# Designing a minibinder for the flavin reductase RutF

The target is RutF, a flavin reductase (DIM6/NTAB) family NADH-FMN oxidoreductase from Alphaproteobacteria.

Target sequence: MSDLALSDIASPDDLKVSIGNYCSGVVIVTARDPDGGLHGMTCQSFHSLSLDPPLVAYFAGRGSRSYAALRNLDRFAINVLAEDQEDLAMQFARSAGSDKWADVSWTADRFGQPHLADCIANISCSTYAEYEGGDHLIHVGRVTAITHDPRRAPLLFFRSQFTRIEREASG

Starting binder sequence: SKLEEKRKEEFYRDLKITYANALEKRGIKDFDEDLVKKLSEKFFDKREEWEFNPLYLLAVARKVVKLQ

Predicted complex (target, then binder):
């Protein structure tokens, strides 16, 4: 509506800059398809959704080729990256035309879905629902299993940069 | 086309922001607008090889920092 423009002093670029101030973790969504093919994509837009039932969600662009491969699968995993896994995040951010899985260490969960090695957490999911959100889709998973390593620190993303939690020296 | 020129301008704008943030994180004050513009033009078409645009912008911004 034209009246919204009169009350709105923020541009779309202001939205991107403002959202960059919301620090996030980084995850990789992984799955194995029925033919045994491996798929994965790096994602920042991950969040818990519900405790009962236990739900999580991530957002994917409508044009994502990696999401197209994941979208109709019954199961997937969420791999919450540790602070030393920037290169893995970059590797899974590439399109399907690259060999994303080259030299990647992973193990299968009980249903065969890939859990990437050395992550701060791995979350096994069954697909629960998909909703529309403008130029993105909201993919909801029901959590079926969790493993985590509480000694690892997270990989963070803040103002378009990787960062980490700063450790204070005692004393 | 006009739409493609719009997309190029948006990419350049986003890249400048990412580059500025990369400089700030490193304590570098010198912003080389000519260099970031050249790399924006060079790498615009290859953005389609990446699924997560903020990391592509970061990859390109790191190249600008390295070359300056």
């Amino acid at each position: 509506m034209s009246d919204l423009a009169l009350s709105d002093i923020a541009s779309p670029d202001d939205l991107k800059v403002s959202i960059g101030n919301y620090c996030s973790g980084v995850v990789i969504v992984t799955a194995r398809d029925p033919d045994g093919g491996l798929h994965g994509m790096t994602c920042q837009s991950f969040h818990s959704l519900s405790l009962d039932p236990p739900l999580v969600a991530y957002f994917a662009g409508r044009g994502s080729r990696s999401y197209a491969a994941l979208r109709n699968l019954d199961r997937f995993a969420i791999n919450v990256l540790a602070e030393d896994q920037e290169d893995l995040a970059m590797q899974f951010a590439r399109s399907a035309g690259s060999d994303k899985w080259a030299d990647v260490s992973w193990t299968a969960d009980r249903f065969g879905q890939p859990h990437l090695a050395d992550c701060i957490a791995n979350i096994s999911c069954s697909t629960y629902a998909e909703y529309e959100g403008g130029d993105h889709l909201i993919h909801v998973g029901r959590v079926t299993a969790i493993t985590h390593d509480p000694r690892r620190a997270p990989l963070l993303f803040f103002r378009s940069q990787f960062t980490r939690i700063e450790r204070e020296a005692s004393g | 086309s006009k739409l493609e020129e719009k997309r190029k301008e948006e990419f350049y704008r986003d890249l400048k922001i990412t580059y500025a943030n990369a400089l700030e994180k490193r304590g570098i004050k010198d912003f080389d607008e000519d260099l970031v513009k050249k790399l924006s033009e060079k790498f615009f078409d290859k953005r389609e090889e990446w699924e997560f645009n903020p990391l592509y912008l970061l990859a390109v911004a790191r190249k600008v920092v390295k070359l300056q």

All structures and binding effects described here are computed predictions, not experimental measurements.

## 1. Phe52→Gln

What does glutamine do at position 52, in the binder's loop between helices 2 and 3?

Predicted binding is about the same. Phe52 rests against the target's Gln44 and Ala93 and shares a backbone hydrogen bond with Ala93. Glutamine instead touches target Thr42 and hydrogen-bonds to its backbone, while binder Leu55 trades target Ala89 for Thr42. The gains and losses seem to cancel. The starting design remains the baseline, the best design so far.

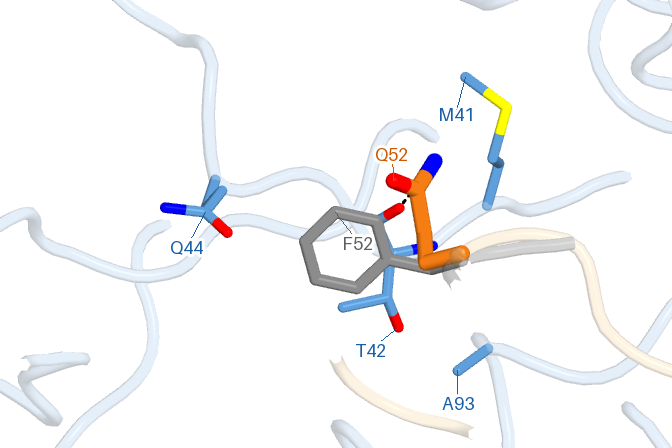
Phe52→Gln beside Thr42, Gln44 and Ala93, with the old side chain gray, the new one orange and target residues blue. The close-ups each come from a single predicted structure, whose polar contacts are dashed; the discussion ignores those that don't recur across predictions.

## 2. Glu48→Lys/Glu51→Asp

How does the binder fare with lysine in helix 2 and a shorter acid in the following loop?

Predicted affinity is higher, and this mutant becomes the baseline. Glu48 makes a backbone hydrogen bond to target Arg65, whereas lysine only grazes target Ser95. Asp51 keeps the glutamate's hydrogen bonds to target Ser64 and the backbones of Arg65 and Ala93, and adds one to Ser66, though it no longer lies against Arg65. A shorter acid may fit these serine hydroxyls better, but the changes arrive together, so neither can take the credit alone.

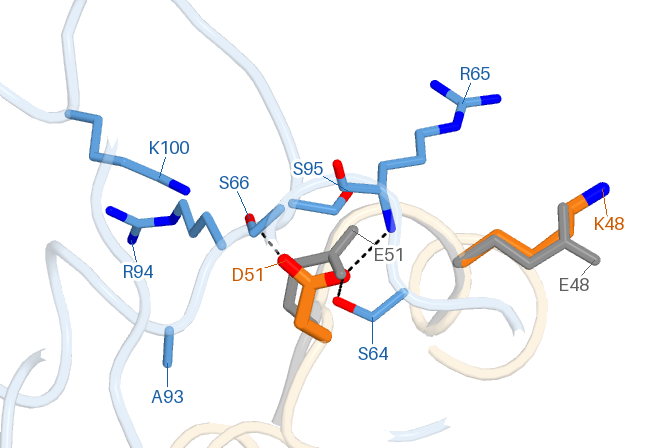
Glu48→Lys/Glu51→Asp with target Ser64, Arg65, Ser66, Ala93, Ser95 and Lys100.

## 3. Leu55→Trp

What follows from placing tryptophan at position 55 in the binder's helix 3?

Predicted binding is weaker, so leucine stays. Leu55 sits in a hydrophobic patch formed by target Ala89, Met90, Ala93, Phe157 and Phe162. Tryptophan loses Ala89 and Met90 and reaches toward Thr42, Cys43 and Gln44. Binder Phe52, Pro54 and Leu58 also lose contact with target Gln44, Phe157 and Met90, respectively, suggesting that the large ring unseats its neighbors.

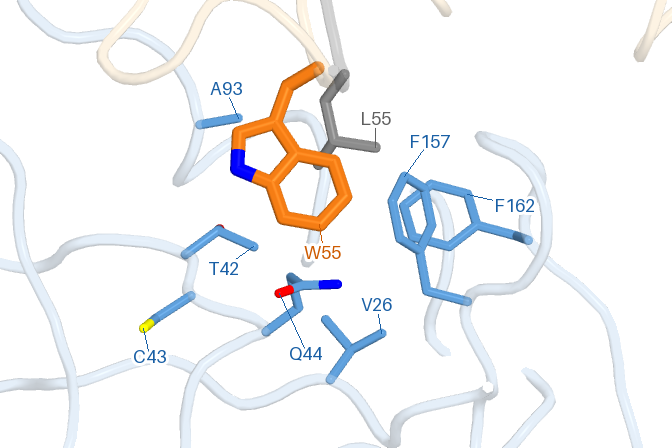
Leu55→Trp among target Thr42, Cys43, Gln44, Ala93, Phe157 and Phe162.

## 4. Leu55→Asp

How does aspartate behave at the same position?

Predicted affinity is far lower, and the baseline stands. The mutant cannot be placed reliably on the target, so there are no new contacts to compare. A carboxylate among methionine and phenylalanine side chains would probably shed its water without finding polar partners, while also giving up leucine's hydrophobic contact.

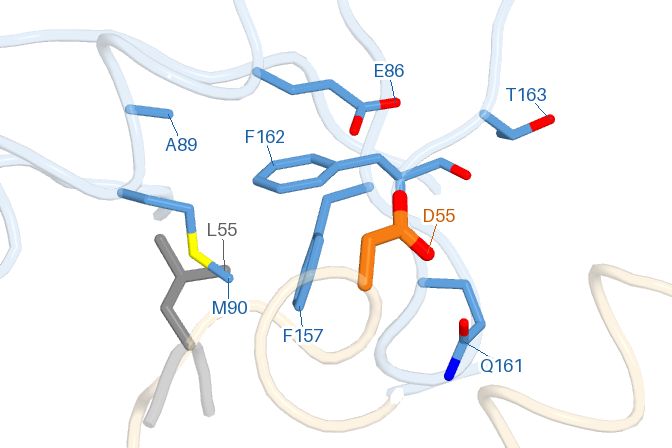
Leu55→Asp overlaid on the earlier design's pose, near target Ala89, Met90, Phe157 and Phe162.

## 5. Leu55→Glu

And what of glutamate, one methylene longer?

Here too, predicted binding is much weaker, and leucine is retained. No dependable complex emerges. Since both acids fare so poorly, the likely problem is charge in a nonpolar patch, which extra reach does not solve.

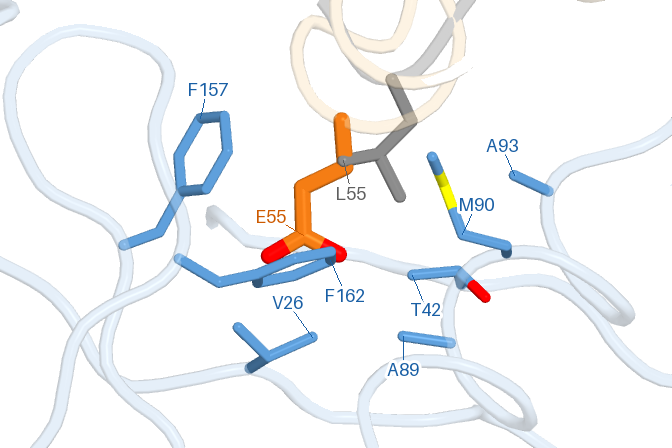
Leu55→Glu overlaid on the earlier design's pose, near target Met90, Ala93, Phe157 and Phe162.

## 6. Asn21→Asp

What happens when an amide in the binder's helix 1 becomes an acid?

The mutant has far lower predicted affinity and is dropped. Asn21 lies against target Arg159 and hydrogen-bonds to its backbone, but with aspartate the binding arrangement is uncertain. The two residues are nearly the same shape, so the negative charge is the likely cause. A nearby arginine does not guarantee a salt bridge.

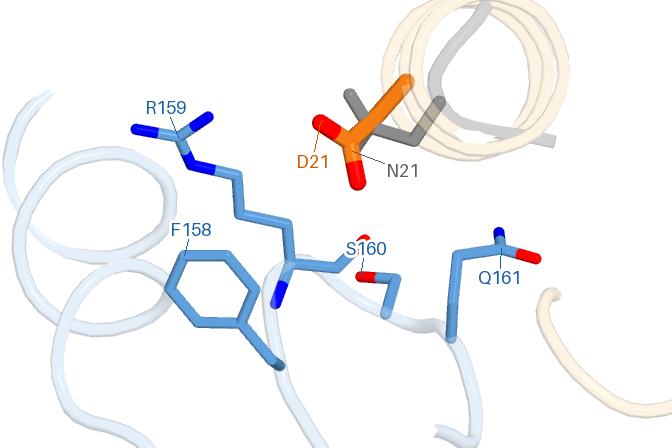
Asn21→Asp overlaid on the earlier design's pose, beside target Arg159, Ser160 and Gln161.

## 7. Ala22→Glu/Lys25→Gln

What is the effect of adding an acid and removing a base farther along helix 1?

Predicted binding weakens, and neither change is kept. Binder residue 22 only brushes target Gln161, as either alanine or glutamate. Gln25 preserves the lysine's hydrogen bond to the backbone of target Phe162 but no longer rests against Gln161. Binder Thr18 and Leu58 also lose contact with target Ser160 and Met90, respectively. Looser packing may explain the result, although the two changes cannot be separated.

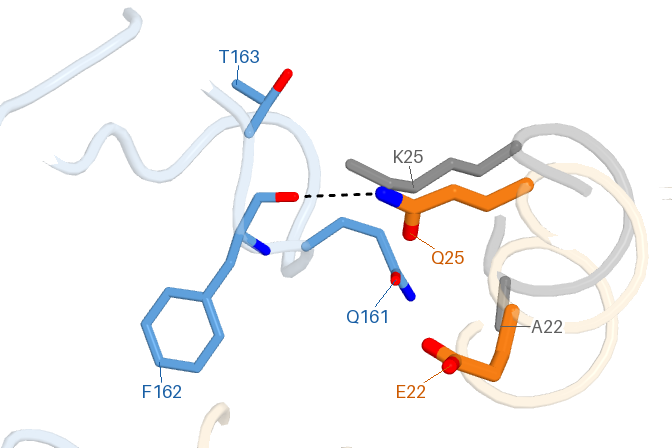
Ala22→Glu/Lys25→Gln with target Gln161, Phe162 and Thr163.

## 8. Trp50→Val

How does the binder's loop respond to valine in place of tryptophan?

Predicted affinity falls sharply, so Trp50 stays. Its broad side chain covers target Met90, Ala93 and Arg94, and the valine mutant has no well-defined position on the target. Valine is hydrophobic too, but probably too small to span that surface.

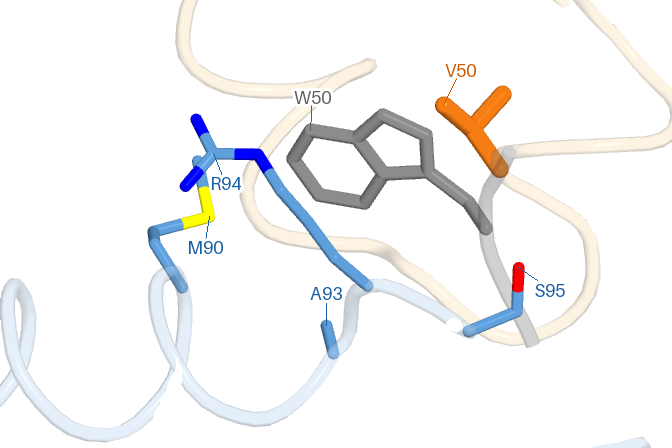
Trp50→Val overlaid on the earlier design's pose, near target Met90, Ala93, Arg94 and Ser95.

## 9. Leu55→Phe

What does phenylalanine do at binder position 55?

Predicted binding is weaker, and the baseline holds. The ring keeps most of leucine's partners, exchanging target Ala89 for Thr42. The losses lie elsewhere: binder Asn21 no longer rests on target Arg159, binder Asp51 loses its hydrogen bond to the target's Arg65 backbone, and binder Leu58 leaves target Met90. As with tryptophan, the ring seems to disturb the surrounding fit without adding enough in return.

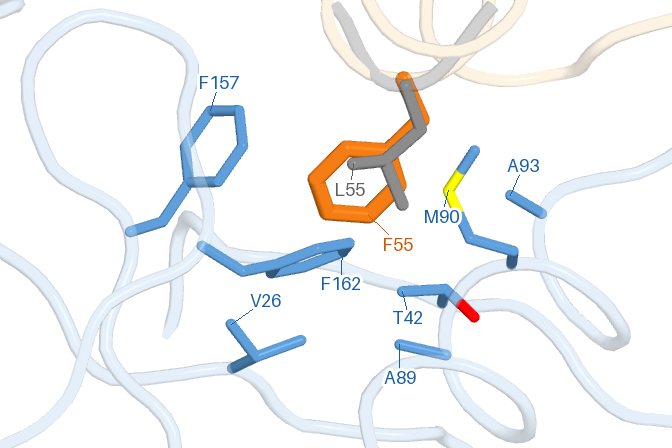
Leu55→Phe among target Thr42, Met90, Ala93, Phe157 and Phe162.

## 10. Phe52→Asn

How does asparagine compare with phenylalanine in the binder's loop?

Predicted affinity rises, making this the new baseline. In the preceding baseline Phe52 touches target Thr42 and Gln44, yet asparagine makes no lasting target contact. Its neighbors rearrange: binder Glu49 gains a backbone hydrogen bond with target Ala96, and binder Asp51 lies against target Arg65 and forms a salt bridge with it.

In exchange, Asp51 gives up its packing against target Ser66 and its backbone bond with Ala93, and binder Pro54 leaves target Phe157. The benefit may be indirect, arising from how the loop settles.

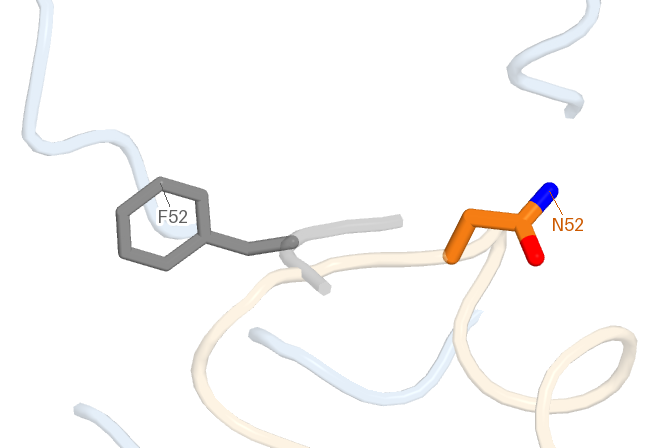
Phe52→Asn, with the old binder overlaid on the new pose.

## 11. Asn21→Tyr

What happens with an aromatic side chain at binder position 21?

Predicted binding is essentially unchanged, and Asn21 remains. In this baseline, asparagine hydrogen-bonds to target Ser160 and the Arg159 backbone while touching Arg159 and Gln161. Tyrosine keeps the packing without those bonds. They therefore appear replaceable, which supports charge as the reason for aspartate's result.

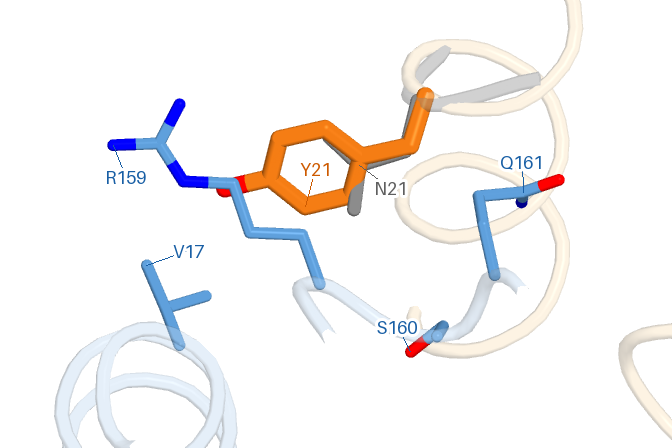
Asn21→Tyr with target Val17, Arg159, Ser160 and Gln161.

## 12. Val36→Leu

What does a slightly larger hydrophobic residue do in the binder's helix 2?

Predicted affinity stays about level, and the change is not adopted. Neither side chain makes sustained contact with the target. Binder Leu58 loses its contact with target Gln161, with no evident cost.

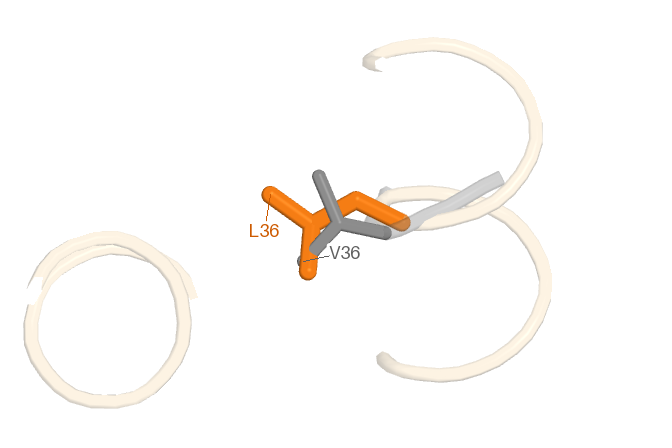
Val36→Leu in the binder.

## 13. Arg26→Gln/Leu55→Tyr

How does glutamine in helix 1 combine with tyrosine in helix 3?

The pair leaves predicted binding about where it was, and the baseline is retained. Arg26 only skims target Gln161, and glutamine has no persistent partner. Tyr55 loses target Ala89 and Met90, keeps Thr42, Ala93, Phe157 and Phe162, and hydrogen-bonds to both the side chain and backbone of Gln44.

Nearby, binder Asn53 gains a hydrogen bond to the target's Ala93 backbone, and binder Lys46 approaches the like-charged target Arg94. Binder Lys48 and Asp51 lose their bonds to target Arg65, and Asp51 stops resting on target Ser95. Tyrosine's polar contacts may offset the cost of a ring, but the second change and the newer baseline leave this uncertain.

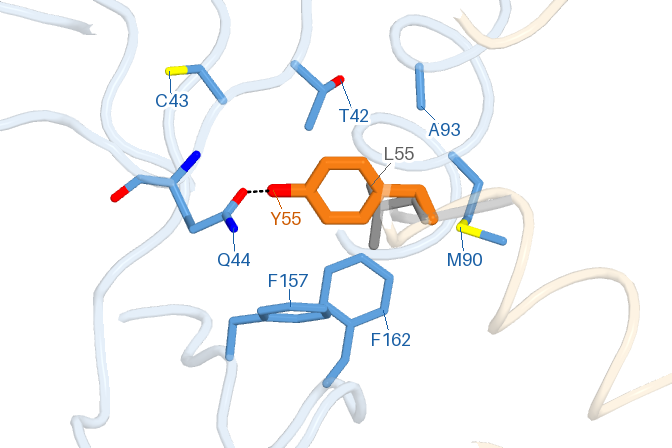
Leu55→Tyr with target Thr42, Gln44, Met90, Ala93, Phe157 and Phe162.

## 14. Glu49→Asp

What comes of shortening the acid at the end of the binder's helix 2?

Predicted binding is stronger, and Asp49 joins the baseline. It keeps the backbone hydrogen bonds with target Ser95 but loses the glutamate's salt bridge to Arg94 and backbone bond with Ala96.

The gains are in the binder's loop. Asn52 now hydrogen-bonds to target Gln44 and the Thr42 backbone. Asp51 recovers its backbone bond with target Ala93, while losing its packing and salt bridge with Arg65 and a hydrogen bond to Ser95. A better-seated loop appears to outweigh the lost salt bridges.

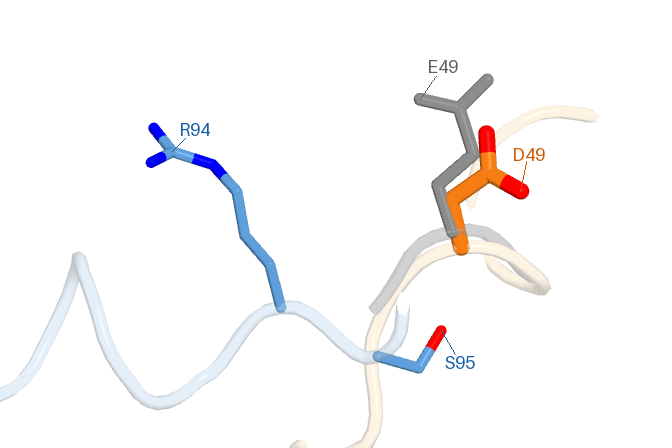
Glu49→Asp beside target Arg94 and Ser95.

## 15. Glu24→Ile

How does the design respond to isoleucine at position 24 in helix 1?

Predicted affinity is much lower, so glutamate stays. Glu24 has no steady partner on the target, yet the mutant yields no trustworthy complex. The contacts do not explain this. An effect on the binder's own helix is possible, since β-branched isoleucine favors helices less than glutamate does.

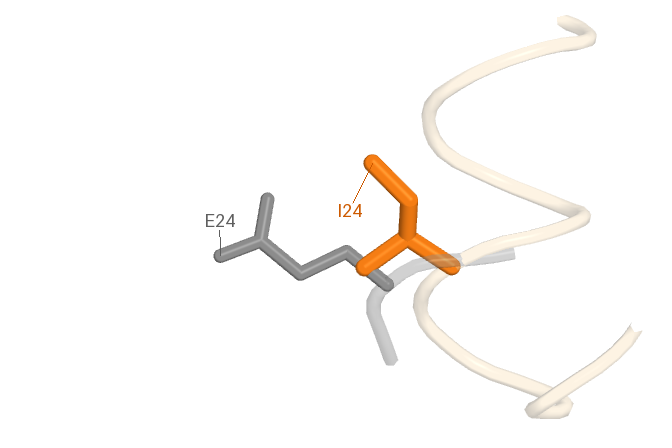
Glu24→Ile in the binder.

## 16. Trp50→Glu

What does an acid do at binder position 50, next to target Arg94?

Predicted binding is far weaker, and the change is discarded. Trp50 covers target Met90, Ala93 and Arg94 and makes a backbone hydrogen bond to Ser95, whereas the mutant's placement is unresolved. Together with valine, this suggests that a broad ring matters more here than a possible charge pair.

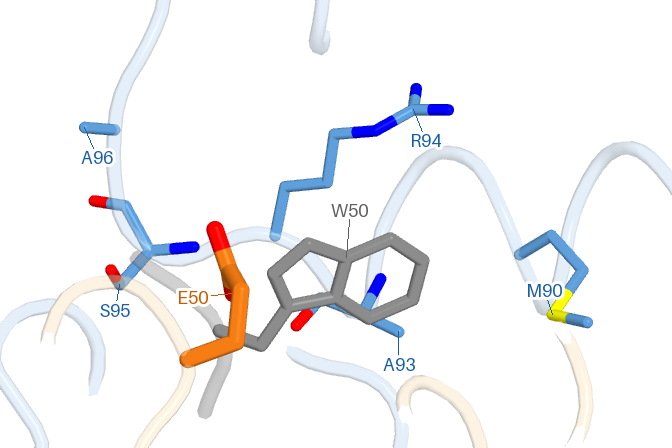
Trp50→Glu overlaid on the earlier design's pose, near target Met90, Ala93, Arg94 and Ser95.

## 17. Lys42→Glu

What follows from reversing a charge in the binder's helix 2?

There is no clear shift in predicted affinity, and Lys42 remains. Neither residue engages the target consistently, which probably explains why either charge is tolerated.

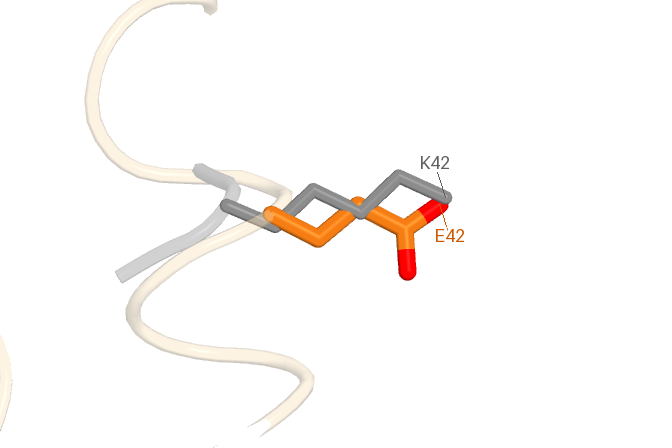
Lys42→Glu in the binder.

## 18. Asn52→Leu

How does leucine compare with asparagine in the binder's loop?

Predicted binding becomes much weaker, and the baseline stands. Asn52 touches target Ala93 and hydrogen-bonds to Gln44 and the Thr42 backbone, while leucine merely rests against Thr42. Binder Asp51 gains contact with target Met41 but loses its bond to the Arg65 backbone. Binder Asn21 loses its bond to target Ser160, and binder Leu58 leaves target Met90.

Hydrophobicity alone cannot explain this, since phenylalanine and glutamine fare alike here in the starting design. More likely, this position influences how the whole loop sits.

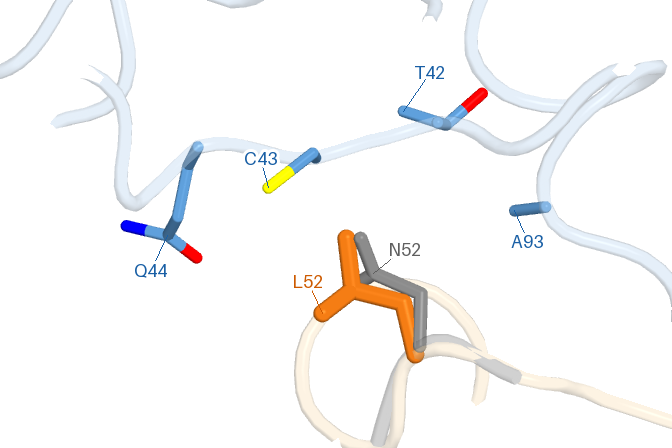
Asn52→Leu with target Thr42, Cys43, Gln44 and Ala93.

## The final design and what the target favors

The best design is mutant 14, carrying Glu48→Lys/Glu49→Asp/Glu51→Asp/Phe52→Asn. Its predicted affinity is far higher than the starting design's, and its interface is modelled with confidence.

Final binder sequence: SKLEEKRKEEFYRDLKITYANALEKRGIKDFDEDLVKKLSEKFFDKRKDWDNNPLYLLAVARKVVKLQ

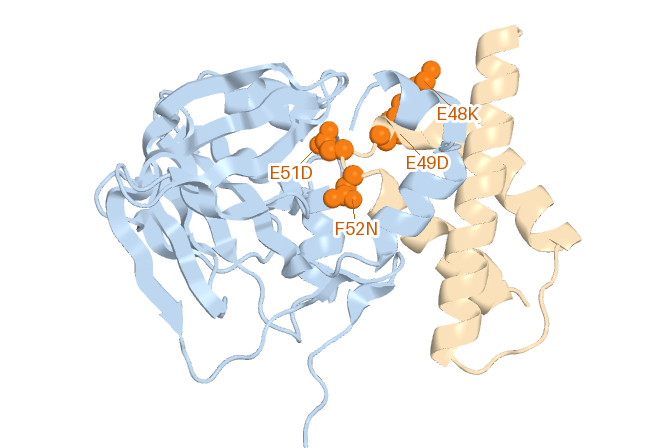
The final complex, with the target pale blue, the binder pale orange and side chains that differ from the start as orange spheres.

The predictions favor a hydrophobic center made of binder Trp50, over target Met90, Ala93 and Arg94, and binder Leu55, against target Thr42, Met90, Ala93, Phe157 and Phe162. Binder Pro54 and Leu58 extend it. Position 50 appears to need a broad ring. Position 55 suits leucine, though tyrosine is tolerated alongside Arg26→Gln.

Beside this center, the predictions favor short polar side chains. Binder Asp51, introduced with Lys48, hydrogen-bonds to target Ser64 and Ser66 and forms a salt bridge with Lys100. Binder Asp49 holds target Ser95 through backbone bonds, and binder Asn52 bonds to target Thr42 and Gln44.

Along helix 1, the predictions favor an uncharged residue at position 21, asparagine or tyrosine, against target Arg159 and Gln161. Binder Thr18 and Lys25 follow target residues 160 to 162. Salt bridges join binder Arg13, Asp14 and Arg62 to target Asp13, Lys16 and Glu86, respectively, though their importance is untested.

The changes the predictions most disfavor are acids at binder positions 21, 50 and 55, valine at 50, leucine at 52 and isoleucine at 24. Tryptophan or phenylalanine at 55 and the Ala22→Glu/Lys25→Gln pair carry smaller predicted costs and are also best avoided.